Antibody swaps against a polymerase beta nucleotidyltransferase domain-containing protein from a Latescibacteria bacterium

Target: MFETDVLDRALKARRGQRNRERVALIDHVASALRVCREKYGVREAFIVGSLIFPHRWDHKSDVDVAIGGASNHILDVMKVVEDVVERDVDVIDLDLHMSADRFRKKGMKIYG

Starting Fv, each chain numbered sequentially: VH: QVQLQQSGPELVKPGASVKISCKASGYTSDDGYSSWVKQRPGEGPEWIGRIDTDNGKISSTGKFKDKATLTADKSSNTAYIHLSSLTSEDSAVYFCARSLGPFTLAYWGQGTTLTVSS VL: DIQMTQSPASLSASVGEAVTITCRLSENVYVRVAWYQQKQGKSPQLLVYRASTLFEGVPSRFSGSGSGTQFSLKINSLQPEDFGTYYCQHIKNRLYTFGGGTKLEIK

Computed backbone of the complex, before any changes:
């Protein structure tokens, strides 16, 4: 049993825990976005940014979401998601964004 | 159009308590925060804290933890700040404000002048 | 603690000139910055939120820019009603902090 083996297992365990935290956060964001569908009539929703990429996310990462059909409720959606995840959230309005199709194509679709 | 009407000026002695009210009208959405801001003469605004008027959840700075208590009455669209154990350092104008989401202070009351004088 | 520096502290300009006010932060707040105008004896009034979004009813001569740690408010073609004190504000970890202010005086 070599010291290198102990280090390798410790690093793998940390990566596994970080990924479980990331997936749990995705579930919380998705749940918050479904509340926004019911409350504000959001027609489509995506998680975007580092949260959907295991190698790019860490516990300091912000949460980014993209929504369509709710331009009058962007800040309301931001409030609901921030209250659930207790970290900074940015909301992209797919109805107004020049690169909206890129977010739809690359994002994790939650509904719509 | 959102309008915030605050209760009138207060002149109180040190050690007393005061409750300032802020009634919202013309607002059709219940989603938002009521914030309180302190401003002493010649100084910039200082955010005290906010209350979610729908569920009562509060966020505030630690500086005001033992000084200020925020409450809200959803049925009357009124937010309150209770200031206790007043000293001359508490003399200021106190503003209420309603936010756009978690982020900005979009609508402001007229301010309530509190004077703490021995 | 996040450090916030608003500059300049005071500024004199003539009607018709353009001015720029800057706000710098010690930490990245992305676009979570707002700008306010406060006239003597009045409450603050929102001008810009999310760094660059103009609030309803604010004249188009006002504009905001920036992201991350540095933000600016520009006023093109100053009007007599624009004098007063300007504040930047950031939100981080759901706490609101105002800058030190810029007093704008008309020459």
């Amino acid at each position: 049993m070599f010291e290198t083996d102990v280090l390798d297992r410790a690093l793998k365990a940390r990566r596994g825990q970080r990924n479980r935290e990331r997936v749990a956060l995705i579930d919380h964001v998705a749940s918050a976005l479904r509340v926004c569908r019911e409350k504000y009539g959001v027609r489509e929703a995506f998680i975007v940014g580092s949260l959907i990429f295991p190698h790019r996310w860490d516990h300091k990462s912000d949460v980014d979401v993209a929504i369509g059909g709710a331009s009058n409720h962007i800040l309301d959606v931001m409030k609901v998601v921030e209250d659930v995840v207790e970290r900074d959230v940015d909301v992209i309005d797919l109805d107004l964004h020049m690169s909206a199709d890129r977010f739809r194509k690359k994002g994790m679709k939650i509904y719509g | 159009q959102v309008q915030l009407q605050q209760s009138g000026p207060e002149l109180v002695k040190p050690g007393a308590s005061v409750k300032i009210s802020c009634k919202a009208s013309g607002y059709t959405s219940d989603d938002g925060y009521s914030s309180w801001v302190k401003q002493r003469p010649g100084e910039g605004p200082e955010w005290i804290g906010r209350i979610d008027t729908d569920n009562g959840k509060i966020s505030s700075t630690g500086k005001f933890k033992d000084k200020a208590t925020l409450t809200a009455d959803k049925s009357s669209n009124t937010a309150y700040i209770h200031l206790s154990s007043l000293t001359s350092e508490d003399s200021a104008v106190y503003f209420c404000a309603r936010s756009l989401g978690p982020f900005t202070l979009a609508y402001w009351g007229q301010g309530t002048t509190l004077t703490v004088s021995s | 603690d996040i450090q916030m520096t608003q500059s300049p502290a005071s500024l004199s300009a003539s009607v018709g000139e353009a001015v720029t006010i800057t706000c710098r932060l010690s930490e990245n707040v992305y676009v979570r910055v707002a700008w306010y105008q406060q006239k003597q004896g009045k409450s603050p009034q929102l001008l810009v939120y999310r760094a660059s979004t103009l609030f309803e009813g604010v004249p188009s001569r006002f504009s905001g820019s920036g992201s991350g740690t540095q933000f600016s408010l520009k006023i093109n073609s100053l009007q007599p009603e624009d004098f007063g004190t300007y504040y930047c504000q950031h939100i981080k970890n759901r706490l609101y902090t105002f800058g030190g202010g810029t007093k704008l005086e008309i020459k």

Every structure and binding effect here is a computed prediction, not a measurement.

Problem. Heavy K57 in CDR-H2 grazes target D83, and light K92 in CDR-L3 forms a salt bridge with target D88. True or false: heavy K57Y with light K92R is predicted to bind about as well as the starting design.

Solution. False; it binds worse in the model and cannot be placed reliably. Lost charge or arginine's bulkier tip could be responsible.

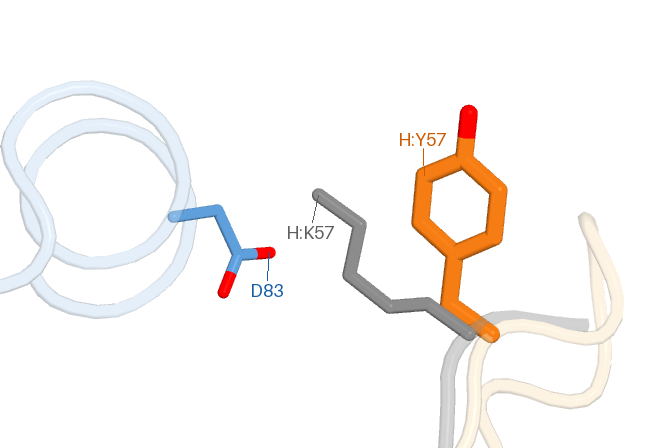
Heavy K57Y laid onto the earlier pose near target D83, with the old side chain gray, the new one orange and the target blue. Only one of the repeated predictions is pictured each time, with dashes for its possible hydrogen bonds; the text goes by what most predictions agree on, which may be fewer bonds.

Problem. Light F55 in CDR-L2 has no steady target contact. Would F55E be predicted to bind weaker or stronger?

Solution. Weaker, most likely, with an uncertain pose. The contacts do not explain why.

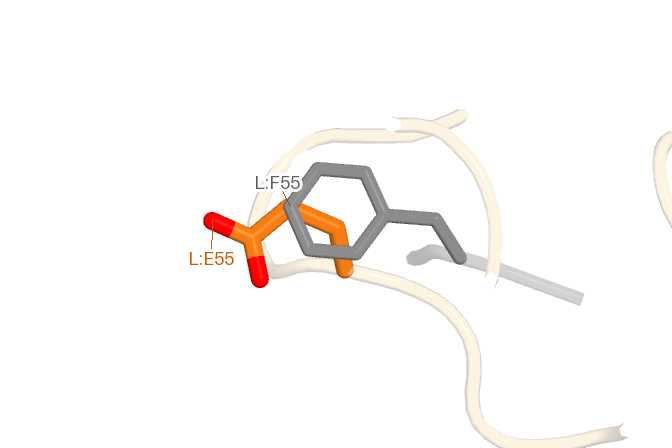
Light F55E, with no target residue close enough to draw.

Problem. Heavy Y33 in CDR-H1 lies against target K79 and hydrogen-bonds to target D83; light Y30 in CDR-L1 makes no lasting contact. Would heavy Y33E with light Y30F leave predicted binding unaffected?

Solution. No, it would drop, and no dependable pose emerges. Glutamate may be repelled by target D83, though both swaps could contribute.

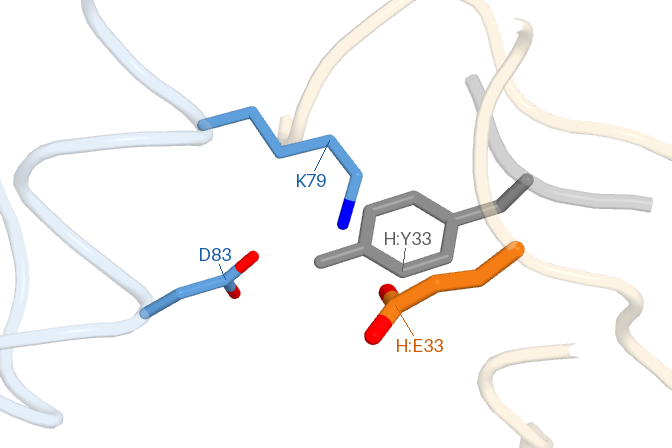
Heavy Y33E with target K79 and D83.

Problem. Heavy P102 in CDR-H3 rests on target helix residues M78, K79 and E82. Is P102V expected to make the binder stickier?

Solution. No, likely less sticky, and its placement is unclear. Proline's rigid ring probably shapes the loop to this helix.

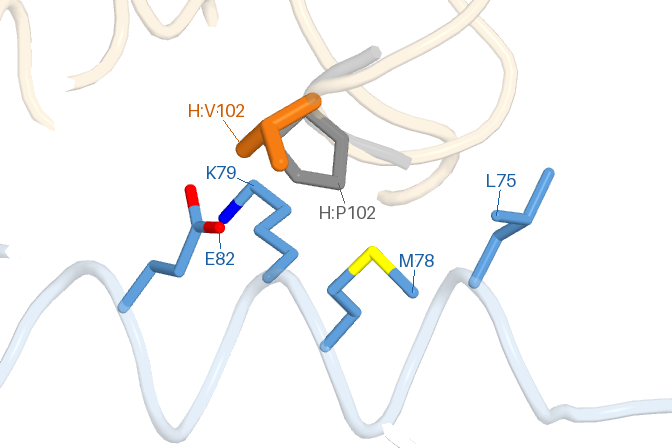
Heavy P102V with target L75, M78, K79 and E82.

Problem. Light R32 in CDR-L1 forms a salt bridge with target E82, leans on target D88 and hydrogen-bonds to the target V89 backbone. Does R32Y favour or disfavour predicted binding?

Solution. It strongly disfavours it, leaving no trustworthy pose. Neutral tyrosine presumably cannot replace a positive charge in this acidic patch.

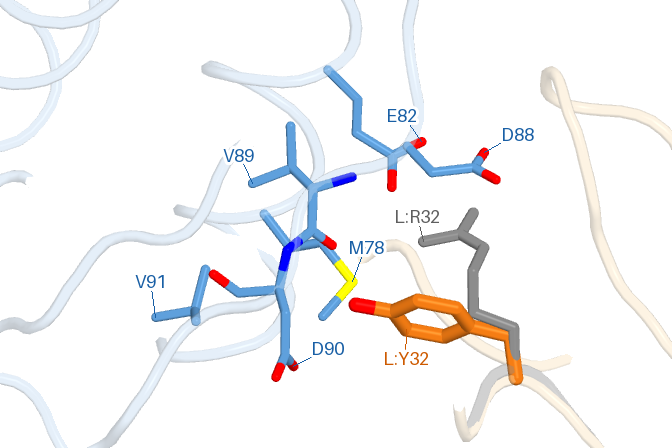
Light R32Y laid onto the earlier pose near target E82, D88 and V89.

Problem. Heavy D31 in CDR-H1 pairs with target K39, hydrogen-bonds to target Y40 and sits near like-charged target D76. Light framework Y49 covers target L75. What does heavy D31E with light Y49M do to predicted affinity?

Solution. It lowers it, and the pose becomes doubtful. The longer acid may fit poorly, or target L75 may miss the aromatic ring.

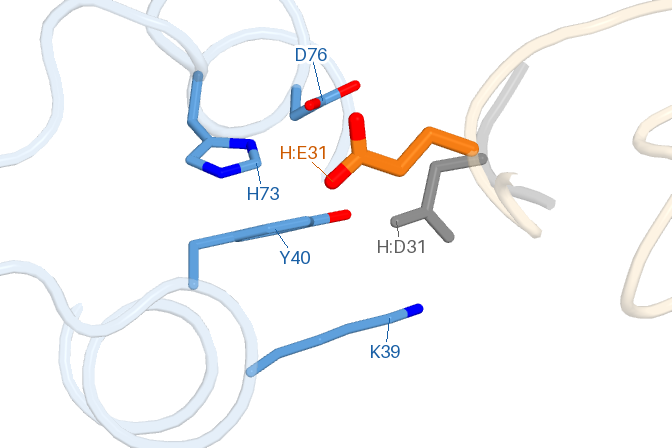
Heavy D31E laid onto the earlier pose near target K39, Y40 and D76.

Problem. Heavy D52 in CDR-H2 forms a salt bridge with target K79, close to acidic target D83; light Y30 has no steady partner. True or false: heavy D52S with light Y30D leaves predicted binding about equal.

Solution. False; modelled binding is worse, with no clear placement. Losing the bridge or adding acid near an acidic surface could each hurt.

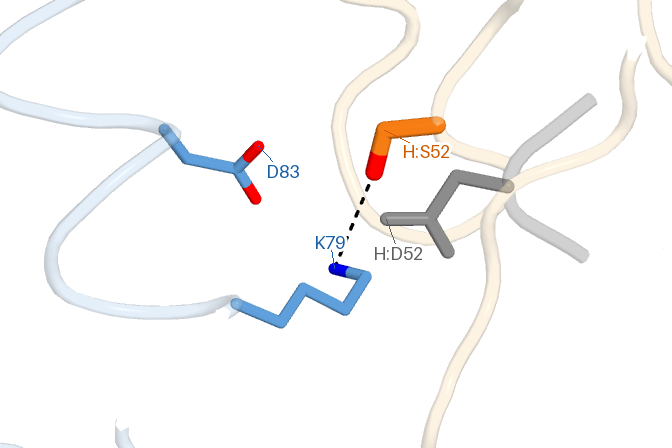
Heavy D52S with target K79 and D83.

Problem. In CDR-H3, heavy L100 brushes target L75, while heavy L105 has no stable contact. Would L100R/L105M be predicted to bind weaker or stronger?

Solution. Stronger, most likely, making this mutant the best design so far. Heavy R100 forms a salt bridge with target D76 and hydrogen-bonds to the target N72 backbone; heavy M105 gains no partner. Elsewhere, heavy Y33 and R50 engage target E82 and light Y30 meets target I92, while light R32 releases target E82 and V89. Arginine's reach and charge plausibly help, though neither swap is isolated.

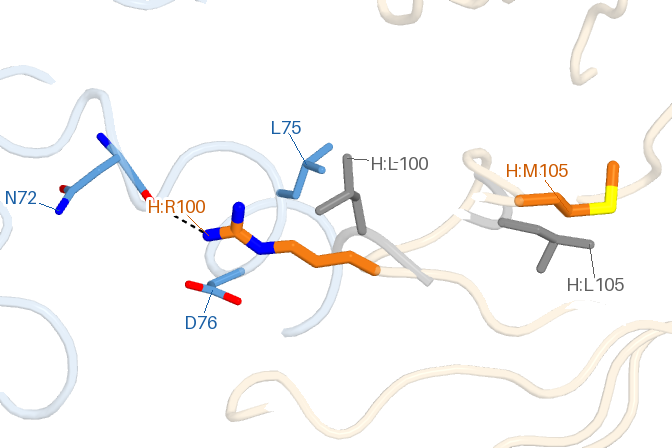
Heavy L100R/L105M with target N72, L75 and D76.

Problem. Heavy P102 still rests on the target helix. Light R50 in CDR-L2 touches target I74 and hydrogen-bonds to the target V91 backbone. Would heavy P102N with light R50D leave predicted binding unaffected?

Solution. No, it would fall sharply, with no reliable pose. Losing proline again may distort the loop, and aspartate lacks arginine's length and hydrogen-bond donors.

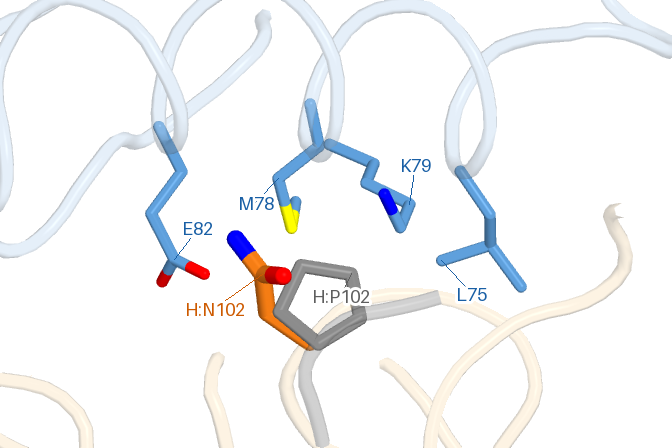
Heavy P102N laid onto the earlier pose near target M78, K79 and E82.

Problem. Heavy K57 now forms a salt bridge with target E86, and light N93 in CDR-L3 hydrogen-bonds through its backbone to target D88. Is heavy K57G with light N93D expected to be stickier?

Solution. No, likely less sticky. Glycine loses the bridge, and light D93 keeps its backbone bond but brings like charge beside target D88. Light Y30 also leaves target I92. Both swaps probably worsen the charge match.

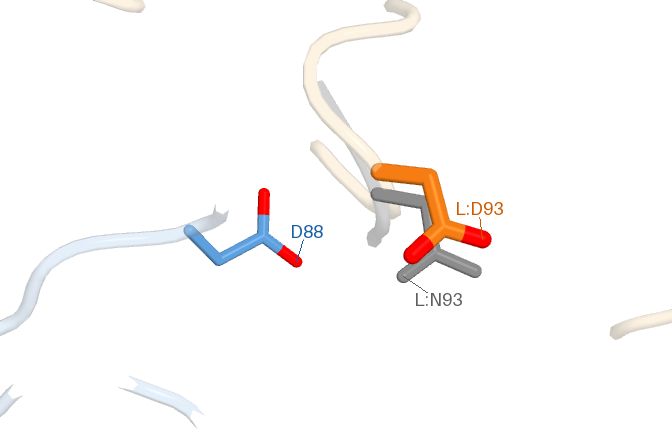
Light N93D with target D88.

Problem. Light R94 in CDR-L3 lies against target E82, E86 and R87, with backbone-mediated hydrogen bonds to target E86 and D88. Does R94D favour or disfavour predicted binding?

Solution. It heavily disfavours it, and the pose is unresolved. A short acid likely loses packing and repels the surrounding carboxylates.

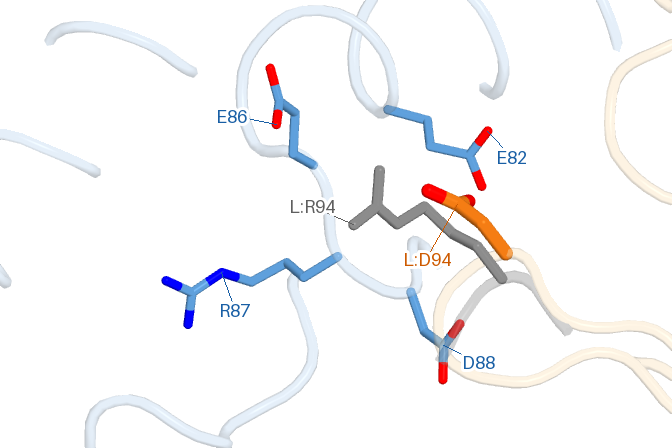
Light R94D laid onto the earlier pose near target E82, E86, R87 and D88.

Problem. Light I91 in CDR-L3 only skims target D88. What does I91Y do to predicted affinity?

Solution. It raises it greatly, and the swap is carried forward. Tyrosine presses against target E82 and hydrogen-bonds to it, apparently supplying reach and a donor that isoleucine lacks. Light R50 also gains target L75. The cost is three contacts: heavy Y33 with target E82, light Y30 with target I92, and light R94 with target R87.

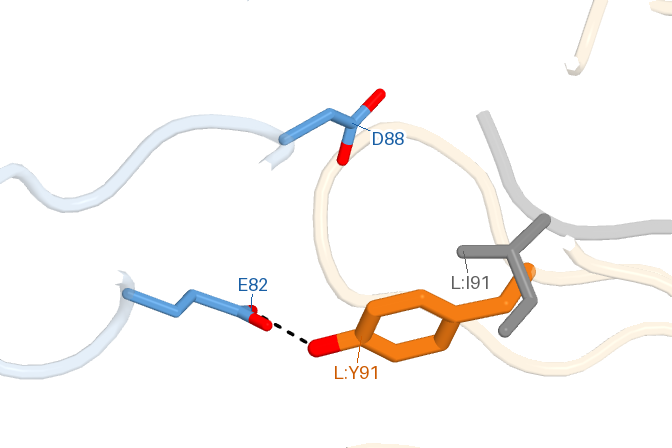
Light I91Y with target E82 and D88.

Problem. In CDR-H3, heavy S99 has no steady contact and heavy T104 sits on target L75. True or false: S99D/T104V is predicted to bind about as well as the best design so far.

Solution. False; it binds better in the model, and both swaps stay. Heavy V104 keeps the contact, heavy D99 makes no lasting one, and light Y91 now reaches target M78. Trading a hydroxyl for a methyl may suit the leucine, but aspartate could help indirectly.

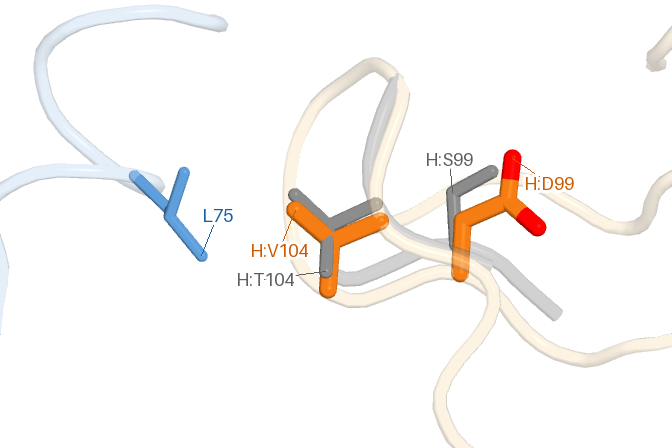
Heavy S99D/T104V with target L75.

Problem. Heavy D31 still bonds to target K39 and Y40, and heavy F103 in CDR-H3 contacts target M78. Would D31Q/F103L be predicted to bind weaker or stronger?

Solution. Probably neither, so the swaps are not kept. Glutamine loses both bonds, leucine touches target L75 as well as M78, and heavy R100 regains its bond to the target N72 backbone. Gains may offset losses, or the heavy D31 bonds may matter little.

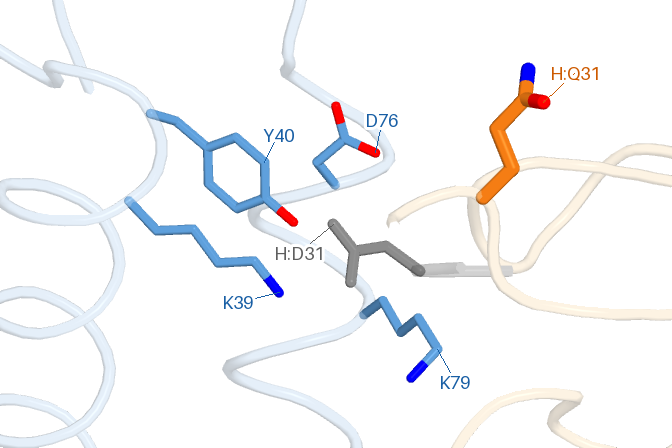
Heavy D31Q with target K39, Y40, D76 and K79.

Problem. Heavy R100 now only grazes target N72 and L75. Would R100Y leave predicted binding unaffected?

Solution. No, it would drop. Tyrosine grazes the same residues, so contacts do not explain this. Arginine may retain a longer-range attraction to target D76.

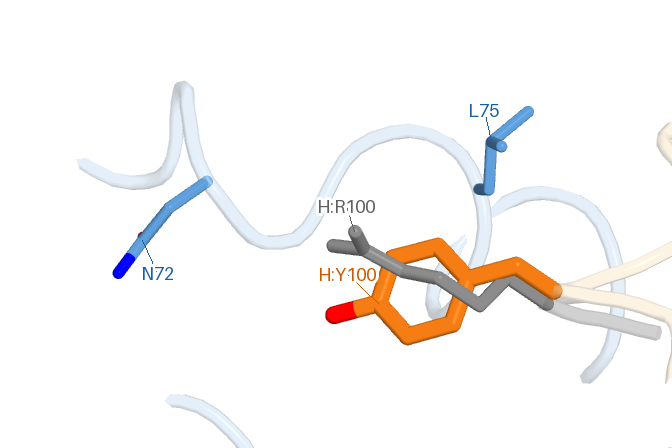
Heavy R100Y with target N72 and L75.

Problem. Heavy R50 in CDR-H2 forms a salt bridge with target E82, and heavy F103 touches target M78. Is heavy R50H/F103M expected to be stickier?

Solution. No, likely less sticky. Histidine loses the bridge, while methionine contacts target L75 and M78, as leucine did. The bridge is the likelier cause, though it is not tested alone.

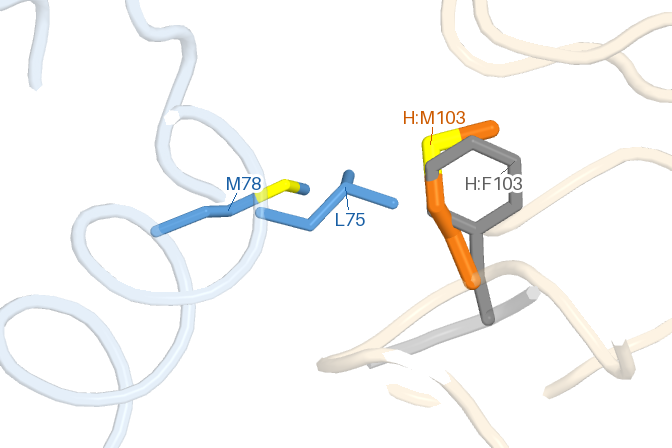
Heavy F103M with target L75 and M78.

Problem. Light Y30 now lies against target D90. Light R32 rests on target M78 and D88 and forms salt bridges with target D88 and D90. Does Y30W/R32K favour or disfavour predicted binding?

Solution. It strongly disfavours it, and placement is uncertain. Lysine keeps the charge but may not span two acids as arginine does; tryptophan may also crowd the site.

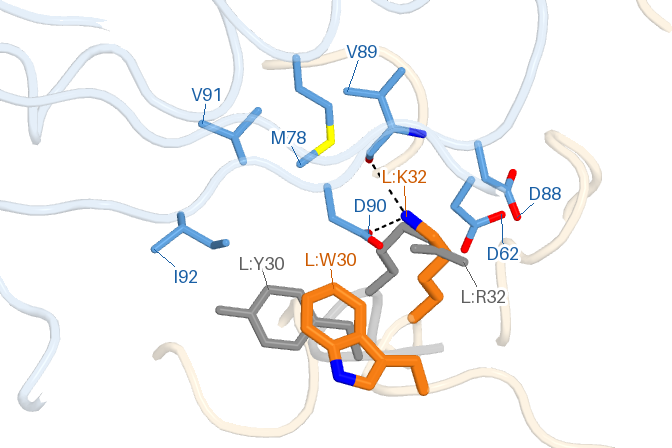
Light Y30W/R32K with target M78, D88 and D90.

The best design overall carries heavy S99D/L100R/T104V/L105M and light I91Y. It has a confidently modelled interface and is predicted to bind far better than the start.

Final sequence: VH: QVQLQQSGPELVKPGASVKISCKASGYTSDDGYSSWVKQRPGEGPEWIGRIDTDNGKISSTGKFKDKATLTADKSSNTAYIHLSSLTSEDSAVYFCARDRGPFVMAYWGQGTTLTVSS VL: DIQMTQSPASLSASVGEAVTITCRLSENVYVRVAWYQQKQGKSPQLLVYRASTLFEGVPSRFSGSGSGTQFSLKINSLQPEDFGTYYCQHYKNRLYTFGGGTKLEIK

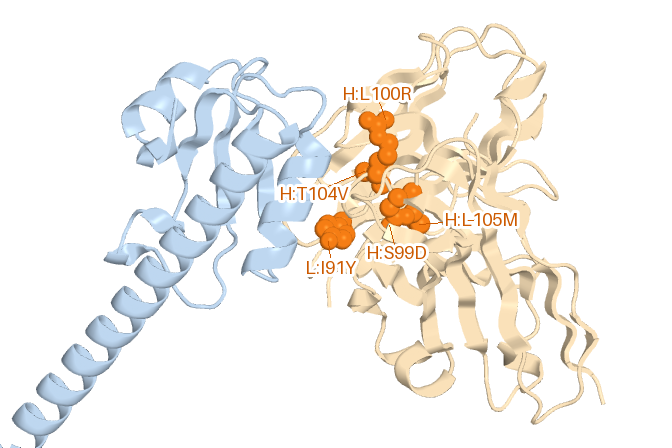
The final complex, with the target pale blue, the binder pale orange and changed side chains as orange spheres.

The predictions favor positive side chains facing the target's acidic stretch from E82 to D90. Single swaps support arginine at light 32 and 94, and also at heavy 100, despite its faint contact. Paired swaps suggest keeping heavy R50, heavy K57 and light K92 on those acids, and light R50 by the target V91 backbone. Tyrosine at light 91, bonding to target E82, gives the clearest gain.

On the target helix, they favor rigid proline at heavy 102 and nonpolar cover for L75 and M78 from heavy V104, heavy F103 and light Y49. Heavy Y33 and D52 complement target K79, while heavy D31 appears more negotiable. They disfavor replacing that proline, removing the arginines, or adding acids beside the target's own, especially at light 94.